# Shaping a nanobody to the loop and helix of a dehydratase

A glutamate projects from a loop on the target, just past a proline and a glycine, offering both a negative charge and a short stretch of hydrocarbon. This loop, the helix before it and the strands nearby form the site on 4a-hydroxytetrahydrobiopterin dehydratase from the Bacteroidota/Chlorobiota group. The binder is a nanobody of 114 residues.

Target sequence: MDKLPEEEIKRLLTELPGWEYDGKSIKKIFSAKNYPAAMGFVTAIGGICQRKNHHPDFILMKFREIEVSFSTHSAGGITEKDIEIAKELENLPL

Starting nanobody: DVQLQESGGGLVQAGGSLRLSCAASGSTFDFLEMGWWRQAPGKEREFVARISRRGIILLADSVKGRFTISIDSAENTLALQMNRLKPEDTAVYYCFAYRNQKYWGQGTQVTVSS

In silico complex, binder last:
């Protein structure tokens, strides 16, 4: 899986509101309505990532906020796998 | 609900400058991102610039070095400073904001004459 050119990353992120690219990873902060919903969301992320065999750089939970970060270490950047995971996460209930 | 109101559009000669503003009302100013898109006659709406809540800026290549995007959180406004304008920049400019859904302004016309 080849890393995406920066211009392609930018173009793809225009379709993924709230996702930002910092030069090495794509990231988003999700806000759940309460702590149990946040825990459920984190668990759902884990399930999706395991099914796709593609896992985040990190998941950071601060009470009701969940930050996720994705990159493809073997490619040294962002690949289509990172974009596809981001799209999947947008379908999860909060 | 959230309403976005653009201002600052108008007619300017090539090489000139304009500053667009967008005021948000009906909600706290806590969007994950805000930005600008534009639509020229006969074309699809295209991305211009966005700024995230953390201040990460993304600019379209066609405007890099000429346009600057900023947020004034105290005034609840988003700004687009447009310098060295070209006729190709002529379009309706739309303010954009995102929290858990997309919000769009009504648009402001920018016309750049030679």
């Amino acid at each position: 899986m080849d890393k995406l050119p920066e211009e392609e990353i930018k173009r793809l992120l225009t379709e993924l509101p709230g996702w930002e690219y910092d030069g090495k990873s794509i990231k988003k902060i999700f806000s759940a309505k309460n702590y149990p919903a946040a825990m459920g969301f984190v668990t759902a992320i884990g399930g999706i990532c395991q099914r796709k065999n593609h896992h985040p750089d990190f998941i950071l939970m601060k009470f009701r906020e969940i930050e996720v970060s994705f990159s493809t270490h073997s490619a040294g950047g962002i690949t289509e796998k990172d974009i596809e995971i981001a799209k999947e996460l947008e379908n999860l209930p909060l | 609900d959230v309403q976005l109101q653009e201002s600052g559009g108008g007619l300017v000669q090539a090489g000139g400058s304009l500053r667009l503003s967008c005021a948000a009302s009906g909600s706290t100013f806590d969007f994950l991102e805000m930005g600008w898109w534009r639509q020229a006659p006969g074309k699809e709406r295209e991305f211009v610039a966005r700024i995230s809540r953390r201040g990460i800026i993304l600019l379209a290549d066609s405007v890099k070095g000429r346009f600057t995007i900023s947020i004034d959180s105290a005034e609840n406004t988003l700004a687009l400073q447009m310098n060295r304008l070209k006729p190709e920049d002529t379009a309706v400019y739309y303010c954009f904001a995102y929290r858990n859904q997309k919000y769009w302004g009504q648009g402001t016309q920018v016309t750049v004459s030679s």

All structures and effects described here are computed predictions, plausible but untested by measurement. Numbering runs sequentially along each chain rather than following an antibody scheme.

At the start, the nanobody's CDR2 holds target Glu20 through Ser52, Arg54 and Ile56, while its Arg50 hydrogen-bonds to the target backbone. Glu33 in CDR1 and Tyr98 in CDR3 meet target Pro17 and Gly18, and Leu58 of CDR2 rests against the target helix. Every swap is made in the nanobody, and each variant is built on and compared with the current lead, initially this starting design.

## The target loop from Pro17 to Tyr21

If the nanobody is edited by Ile56Phe, it is predicted to bind the target more strongly. In CDR2, isoleucine touches only target Glu20, whereas the phenyl ring also reaches Tyr21. Nearby, the binder's Leu58 gains contact with target Leu13 and Thr14. A broader nonpolar side chain probably covers this surface better, and the variant becomes the current lead.

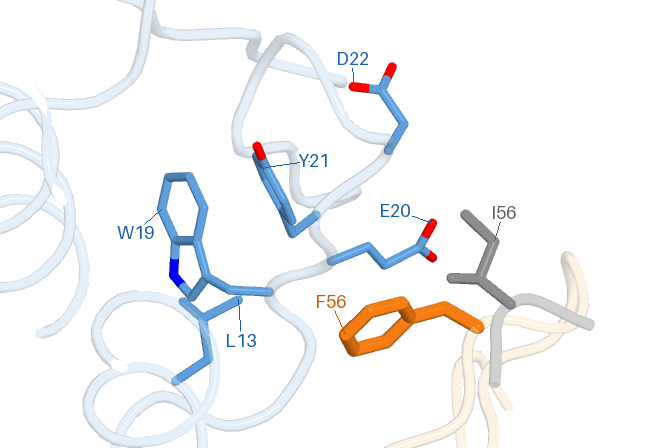
Ile56Phe beside target Leu13, Glu20 and Tyr21, with the old side chain in gray, the new one in orange and target residues in blue. Here and below, any dashes link polar atoms that lie close in one sampled model; the text goes by what most predictions agree on, which may be fewer bonds.

Modelled engagement of the target by the Glu33Gln variant wanes. Glutamate in this CDR1 position hydrogen-bonds to the backbone of target Gly18. Glutamine keeps the length and drops the charge, but the complex cannot be placed reliably, so there are no contacts to explain the loss. Glu33 stays.

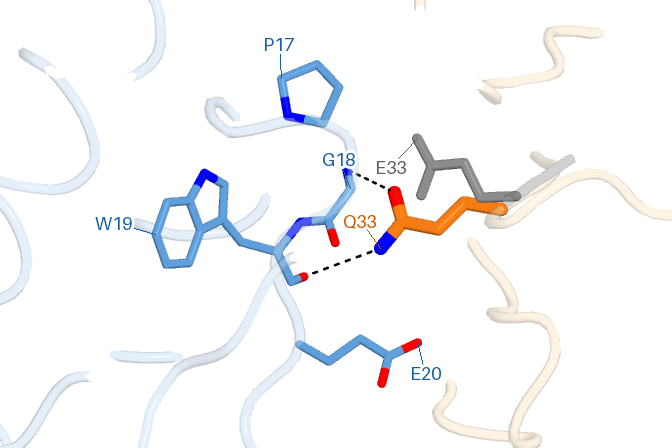
Glu33Gln near target Pro17, Gly18 and Trp19.

The Phe56Leu variant shows reduced predicted binding. Like isoleucine, leucine touches target Glu20 but misses Tyr21, and the binder's Arg54 also loses its salt bridge to Glu20. Both aliphatic residues fall short of phenylalanine, suggesting that the ring's reach and flat face matter more than hydrophobicity alone. The lead keeps Phe56.

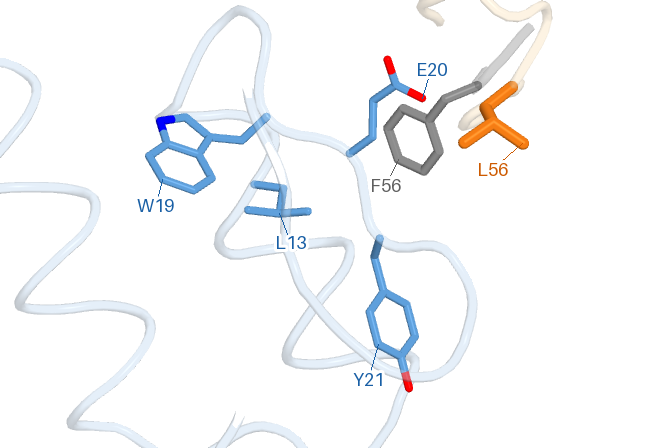
Phe56Leu beside target Glu20 and Tyr21.

What the Phe29Ser and Glu33Asp variant does to computed binding, relative to the current lead, is improve it. Position 29 in CDR1 makes no lasting target contact with either side chain. Aspartate keeps the hydrogen bond to the backbone of target Gly18, while the binder's Leu32 gains contact with Gly18 and its Arg54 settles against Glu20. The shorter acid may let the surfaces sit closer, but neither swap can be credited alone. Both enter the lead.

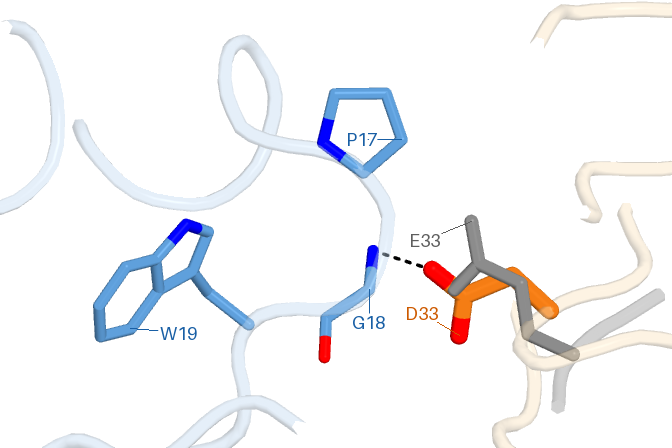
Glu33Asp beside target Pro17, Gly18 and Trp19.

With Asp33Asn, the nanobody is expected to bind about as strongly as the lead. Asparagine loses the hydrogen bond to target Gly18 and only brushes Pro17, Gly18 and Trp19, while the binder's Phe56 shifts from target Tyr21 to Asp22. Neither the charge nor that bond seems essential when the side chain stays small and polar. Asp33 is retained.

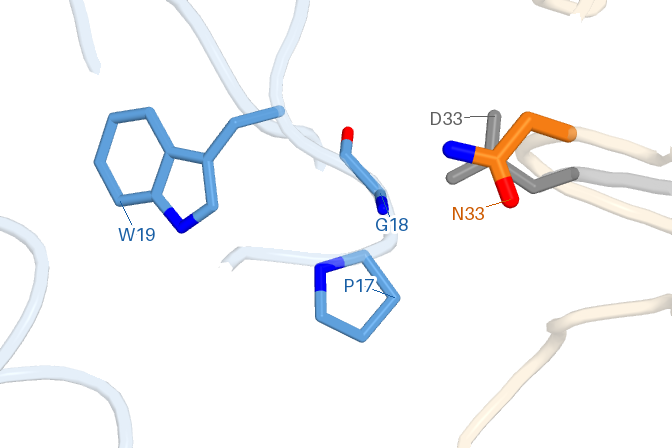
Asp33Asn beside target Pro17, Gly18 and Trp19.

Predicted engagement by the Asp33Ala and Arg53Asp variant falls sharply. Alanine cannot form the side-chain hydrogen bond to target Gly18. In CDR2, Arg53 only grazes target Ile29 and Glu65, but its replacement puts a negative charge near Glu20. The binder's Leu32 also pulls away from target Gly18 and Ile29. Repulsion and the missing polar group may both contribute, and the pair is discarded.

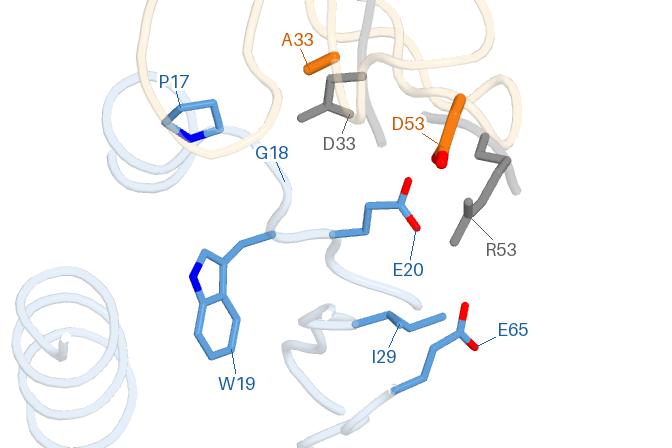
Asp33Ala and Arg53Asp with target Gly18, Glu20, Ile29 and Glu65.

## The exposed backbone around Gly18

The Arg50Tyr variant shows greatly reduced binding in the model. This CDR2 arginine hydrogen-bonds to the backbone of target Leu13 and Trp19, whereas tyrosine merely leans on Gly18. The binder's Asp33 loses its own bond to Gly18 as well. A flexible side chain tipped with several hydrogen-bond donors suits exposed carbonyls, which a rigid phenol probably cannot bridge. Arg50 remains.

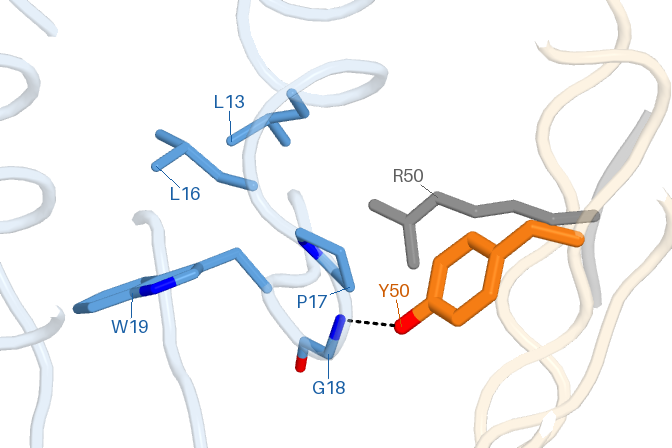
Arg50Tyr among target Leu13, Gly18 and Trp19.

The predicted effect of Asp33Val is to reduce binding greatly. Valine touches target Gly18 without hydrogen-bonding to it, and the binder's Leu58 loses contact with target Leu13 and Thr14. Since asparagine also lacks the bond yet is tolerated, the likelier problem is a wholly nonpolar group pressed against polar backbone. The lead is unchanged.

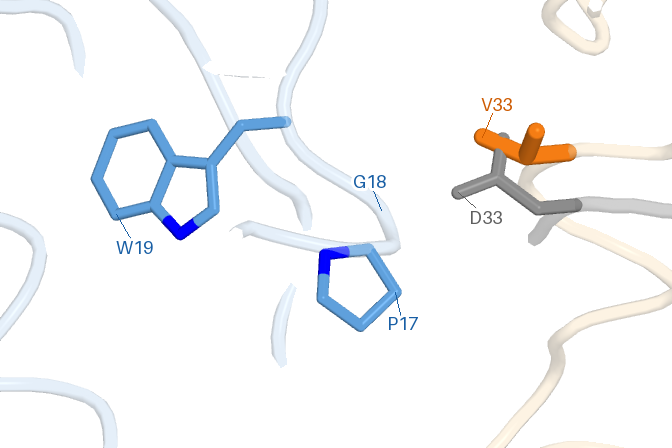
Asp33Val beside target Pro17, Gly18 and Trp19.

## The helix face at Lys10, Leu13 and Thr14

If the lead is edited by Leu58Val, it is expected to bind less strongly. Leucine lies against target Lys10, Leu13 and Thr14, while valine hardly reaches Lys10 and Thr14 and misses Leu13. Being one carbon smaller, it probably leaves this patch underfilled, and it is not kept.

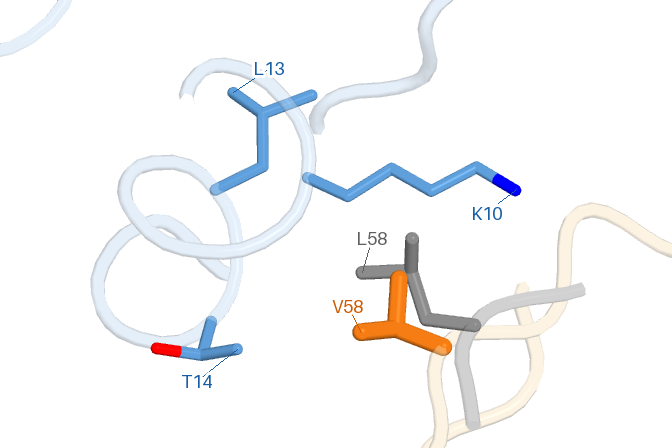
Leu58Val facing target Lys10, Leu13 and Thr14.

Computed engagement by the Leu58Ile variant intensifies. Isoleucine meets the same target residues as leucine, and the binder's Phe56 now also touches target Lys10. The contacts change little, so the reason is uncertain, but moving the branch while keeping the volume may give a snugger fit. Ile58 joins the lead.

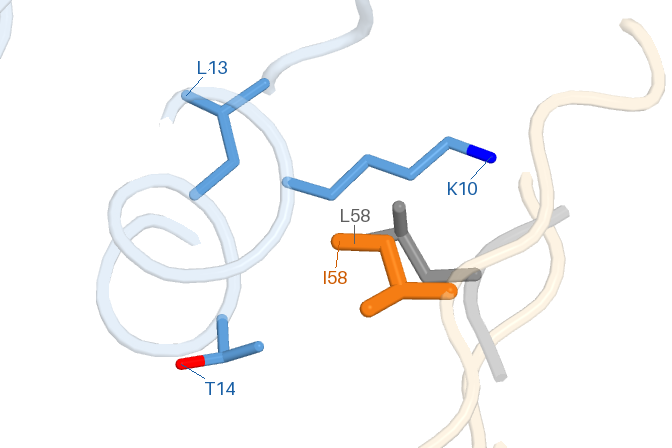
Leu58Ile facing target Lys10, Leu13 and Thr14.

## Pro17, Lys28 and the neighboring helix

The Tyr98Ser variant shows much weaker predicted binding. This CDR3 tyrosine lies against target Pro17, Gly18 and Lys28 and hydrogen-bonds to Lys28. Serine has a hydroxyl too, but makes only a glancing contact with Pro17. The ring probably both covers the loop and carries the hydroxyl far enough to reach the lysine. Tyr98 stays.

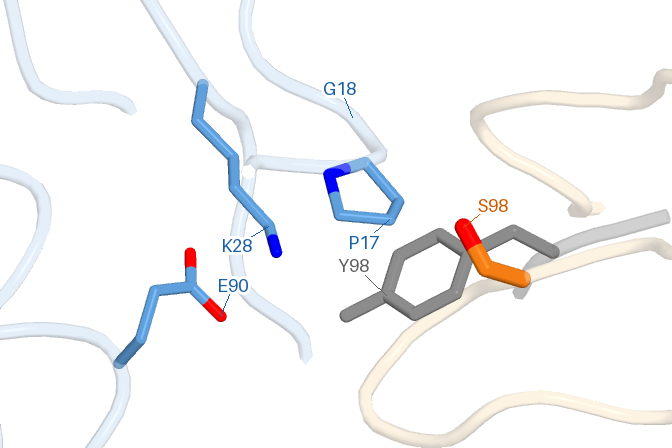
Tyr98Ser near target Pro17, Gly18 and Lys28.

What Asp33Trp and Tyr98Asp together do to modelled binding is reduce it severely. Tryptophan rests on target Pro17 and Gly18 but gives up the backbone hydrogen bond. Aspartate at 98 finds no stable partner, although its charge might seem to suit target Lys28. Added bulk at one position and lost reach at the other could each be costly, and neither swap is kept.

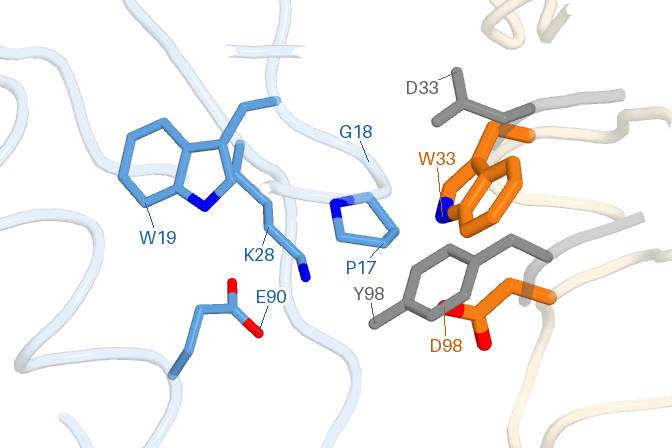
Asp33Trp and Tyr98Asp with target Pro17, Gly18, Trp19 and Lys28.

With Ile58Asn, the nanobody is predicted to bind far less strongly. Asparagine still touches target Lys10 and even hydrogen-bonds to its backbone, but abandons Leu13 and Thr14. The binder's Arg50 also loses a bond that it makes to the backbone of target Leu16 in the lead. A new hydrogen bond apparently cannot repay the lost nonpolar contact, so Ile58 remains.

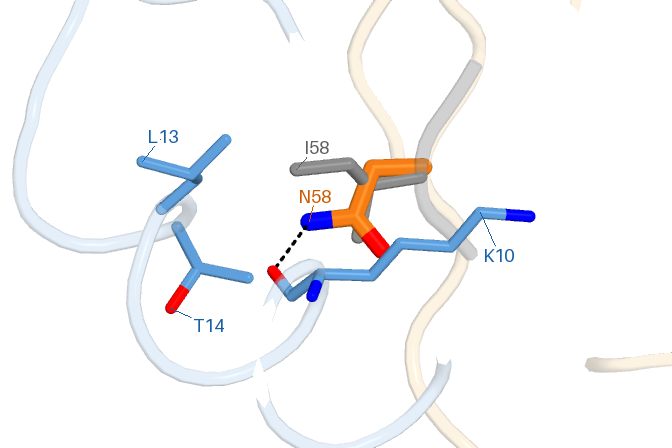
Ile58Asn facing target Lys10, Leu13 and Thr14.

## Between the loop and the strand at Ile29

Expected engagement by the Leu32Phe variant wanes. Leucine in CDR1 spans target Gly18 and Ile29, whereas phenylalanine sits along the strand at Ile29 and Ser31. The binder's Tyr98 also loses contact with Gly18, and its Arg50 loses the bond to target Leu16. The larger ring may disturb the fit around the loop, and Leu32 is retained.

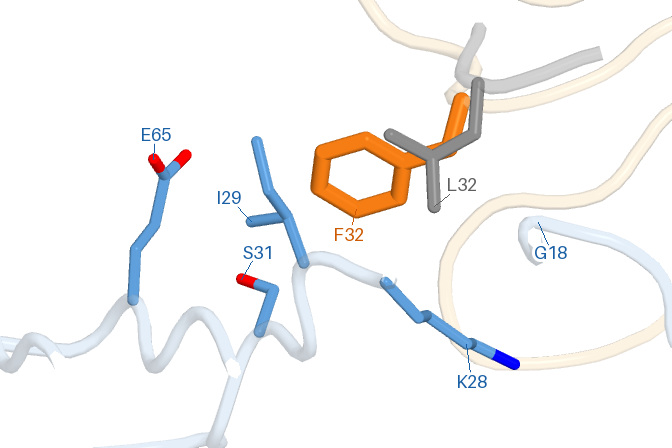
Leu32Phe near target Gly18, Ile29 and Ser31.

The Ser52Arg variant shows a steep drop in computed binding. Serine in CDR2 sits against target Glu20 and hydrogen-bonds to it. Arginine might seem a natural partner for that acid, but the variant yields no trustworthy arrangement with the target. Crowding is a plausible cause, though no contacts confirm it. Ser52 stays.

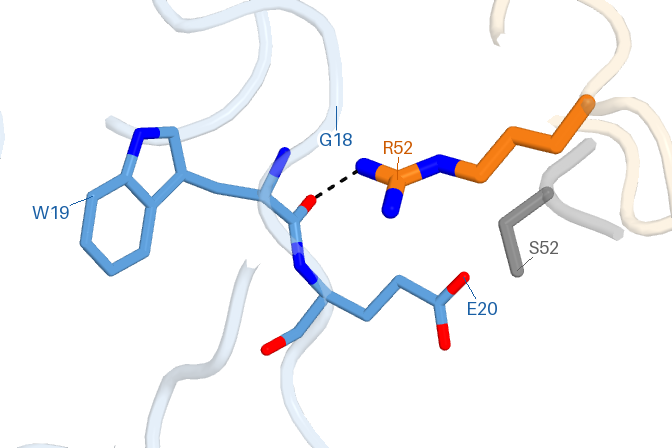
Ser52Arg near target Gly18, Trp19 and Glu20.

What Asp33Thr does to predicted binding, relative to the lead, is essentially nothing. Threonine hydrogen-bonds to the backbone of target Pro17 in place of Gly18. It has nearly the shape of valine, which fares far worse here, so its hydroxyl probably makes the difference. The lead keeps Asp33.

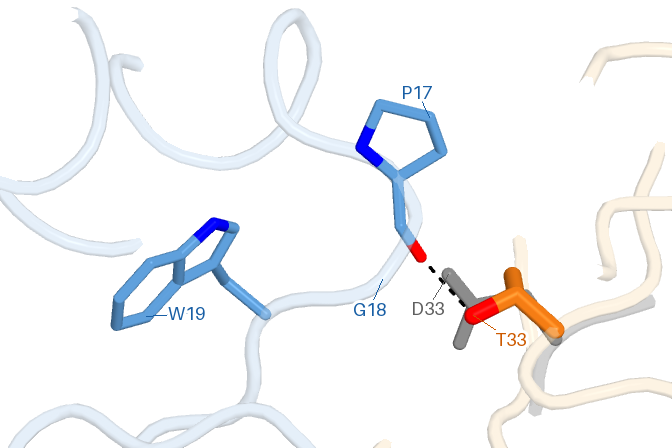
Asp33Thr beside target Pro17, Gly18 and Trp19.

## The flanks of the loop

If the lead is edited by Ile58Gln and Tyr98Phe, it is expected to bind much less strongly. Glutamine puts a polar group where isoleucine meets target Lys10, Leu13 and Thr14, and phenylalanine lacks the hydroxyl for bonding to target Lys28. The complex has no dependable modelled structure, so the cost cannot be assigned to either swap. Both are dropped.

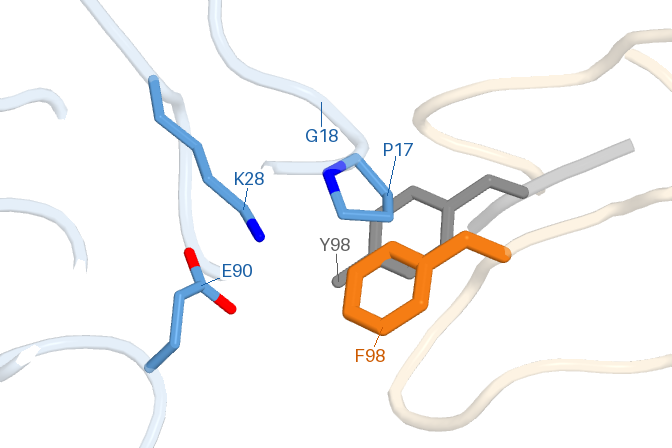
Tyr98Phe near target Pro17, Gly18 and Lys28.

Modelled engagement by the Arg54Lys and Tyr98Asn variant declines steeply. Arg54 forms salt bridges with target Glu20 and Glu67. Lysine forms neither, although it still touches Glu20 and has a backbone hydrogen bond with it. Asparagine at 98 keeps contact with target Pro17 but loses Gly18 and Lys28. Either change could explain the decline, and neither is carried forward.

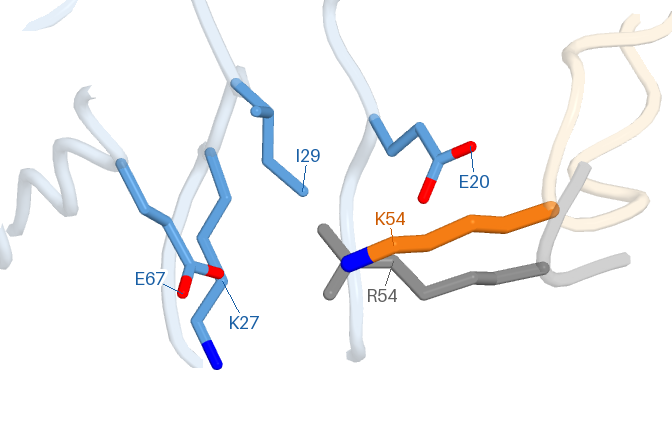
Arg54Lys near target Glu20, Lys27, Ile29 and Glu67.

## The assembled interface

The best design overall is the lead carrying Phe29Ser, Glu33Asp, Ile56Phe and Leu58Ile. It is predicted to bind far better than the starting nanobody, with moderate confidence in the modelled interface.

Best design: DVQLQESGGGLVQAGGSLRLSCAASGSTSDFLDMGWWRQAPGKEREFVARISRRGFIILADSVKGRFTISIDSAENTLALQMNRLKPEDTAVYYCFAYRNQKYWGQGTQVTVSS

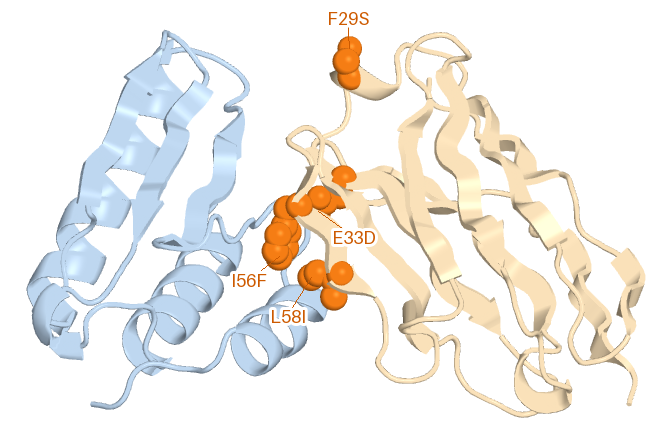
The whole final complex, with the target in pale blue, the binder in pale orange and the side chains that differ from the start as orange spheres.

## What this target wants from a binder

Along the target's helix and the adjoining Tyr21, the predictions favor well-fitted nonpolar side chains. At binder position 56, phenylalanine does better than isoleucine or leucine. At 58, isoleucine does better than leucine, while the smaller valine and especially the polar asparagine are best avoided.

Against the loop backbone, they favor arginine at binder position 50 and a small polar residue at 33, where aspartate, asparagine and threonine fare alike and valine fares much worse. The binder's Tyr98 supplies a ring for target Pro17 and a hydroxyl for Lys28, while its Leu32 links the loop to target Ile29.

Around target Glu20, the favored arrangement is a small hydrogen-bonding serine at binder position 52 and an arginine at 54 that also reaches target Glu67. The case for Arg54, like the case against an acid at 53, rests on contacts and paired swaps. The predictions argue against extra bulk at 32 or 52, tyrosine in place of Arg50, and a short side chain at 98.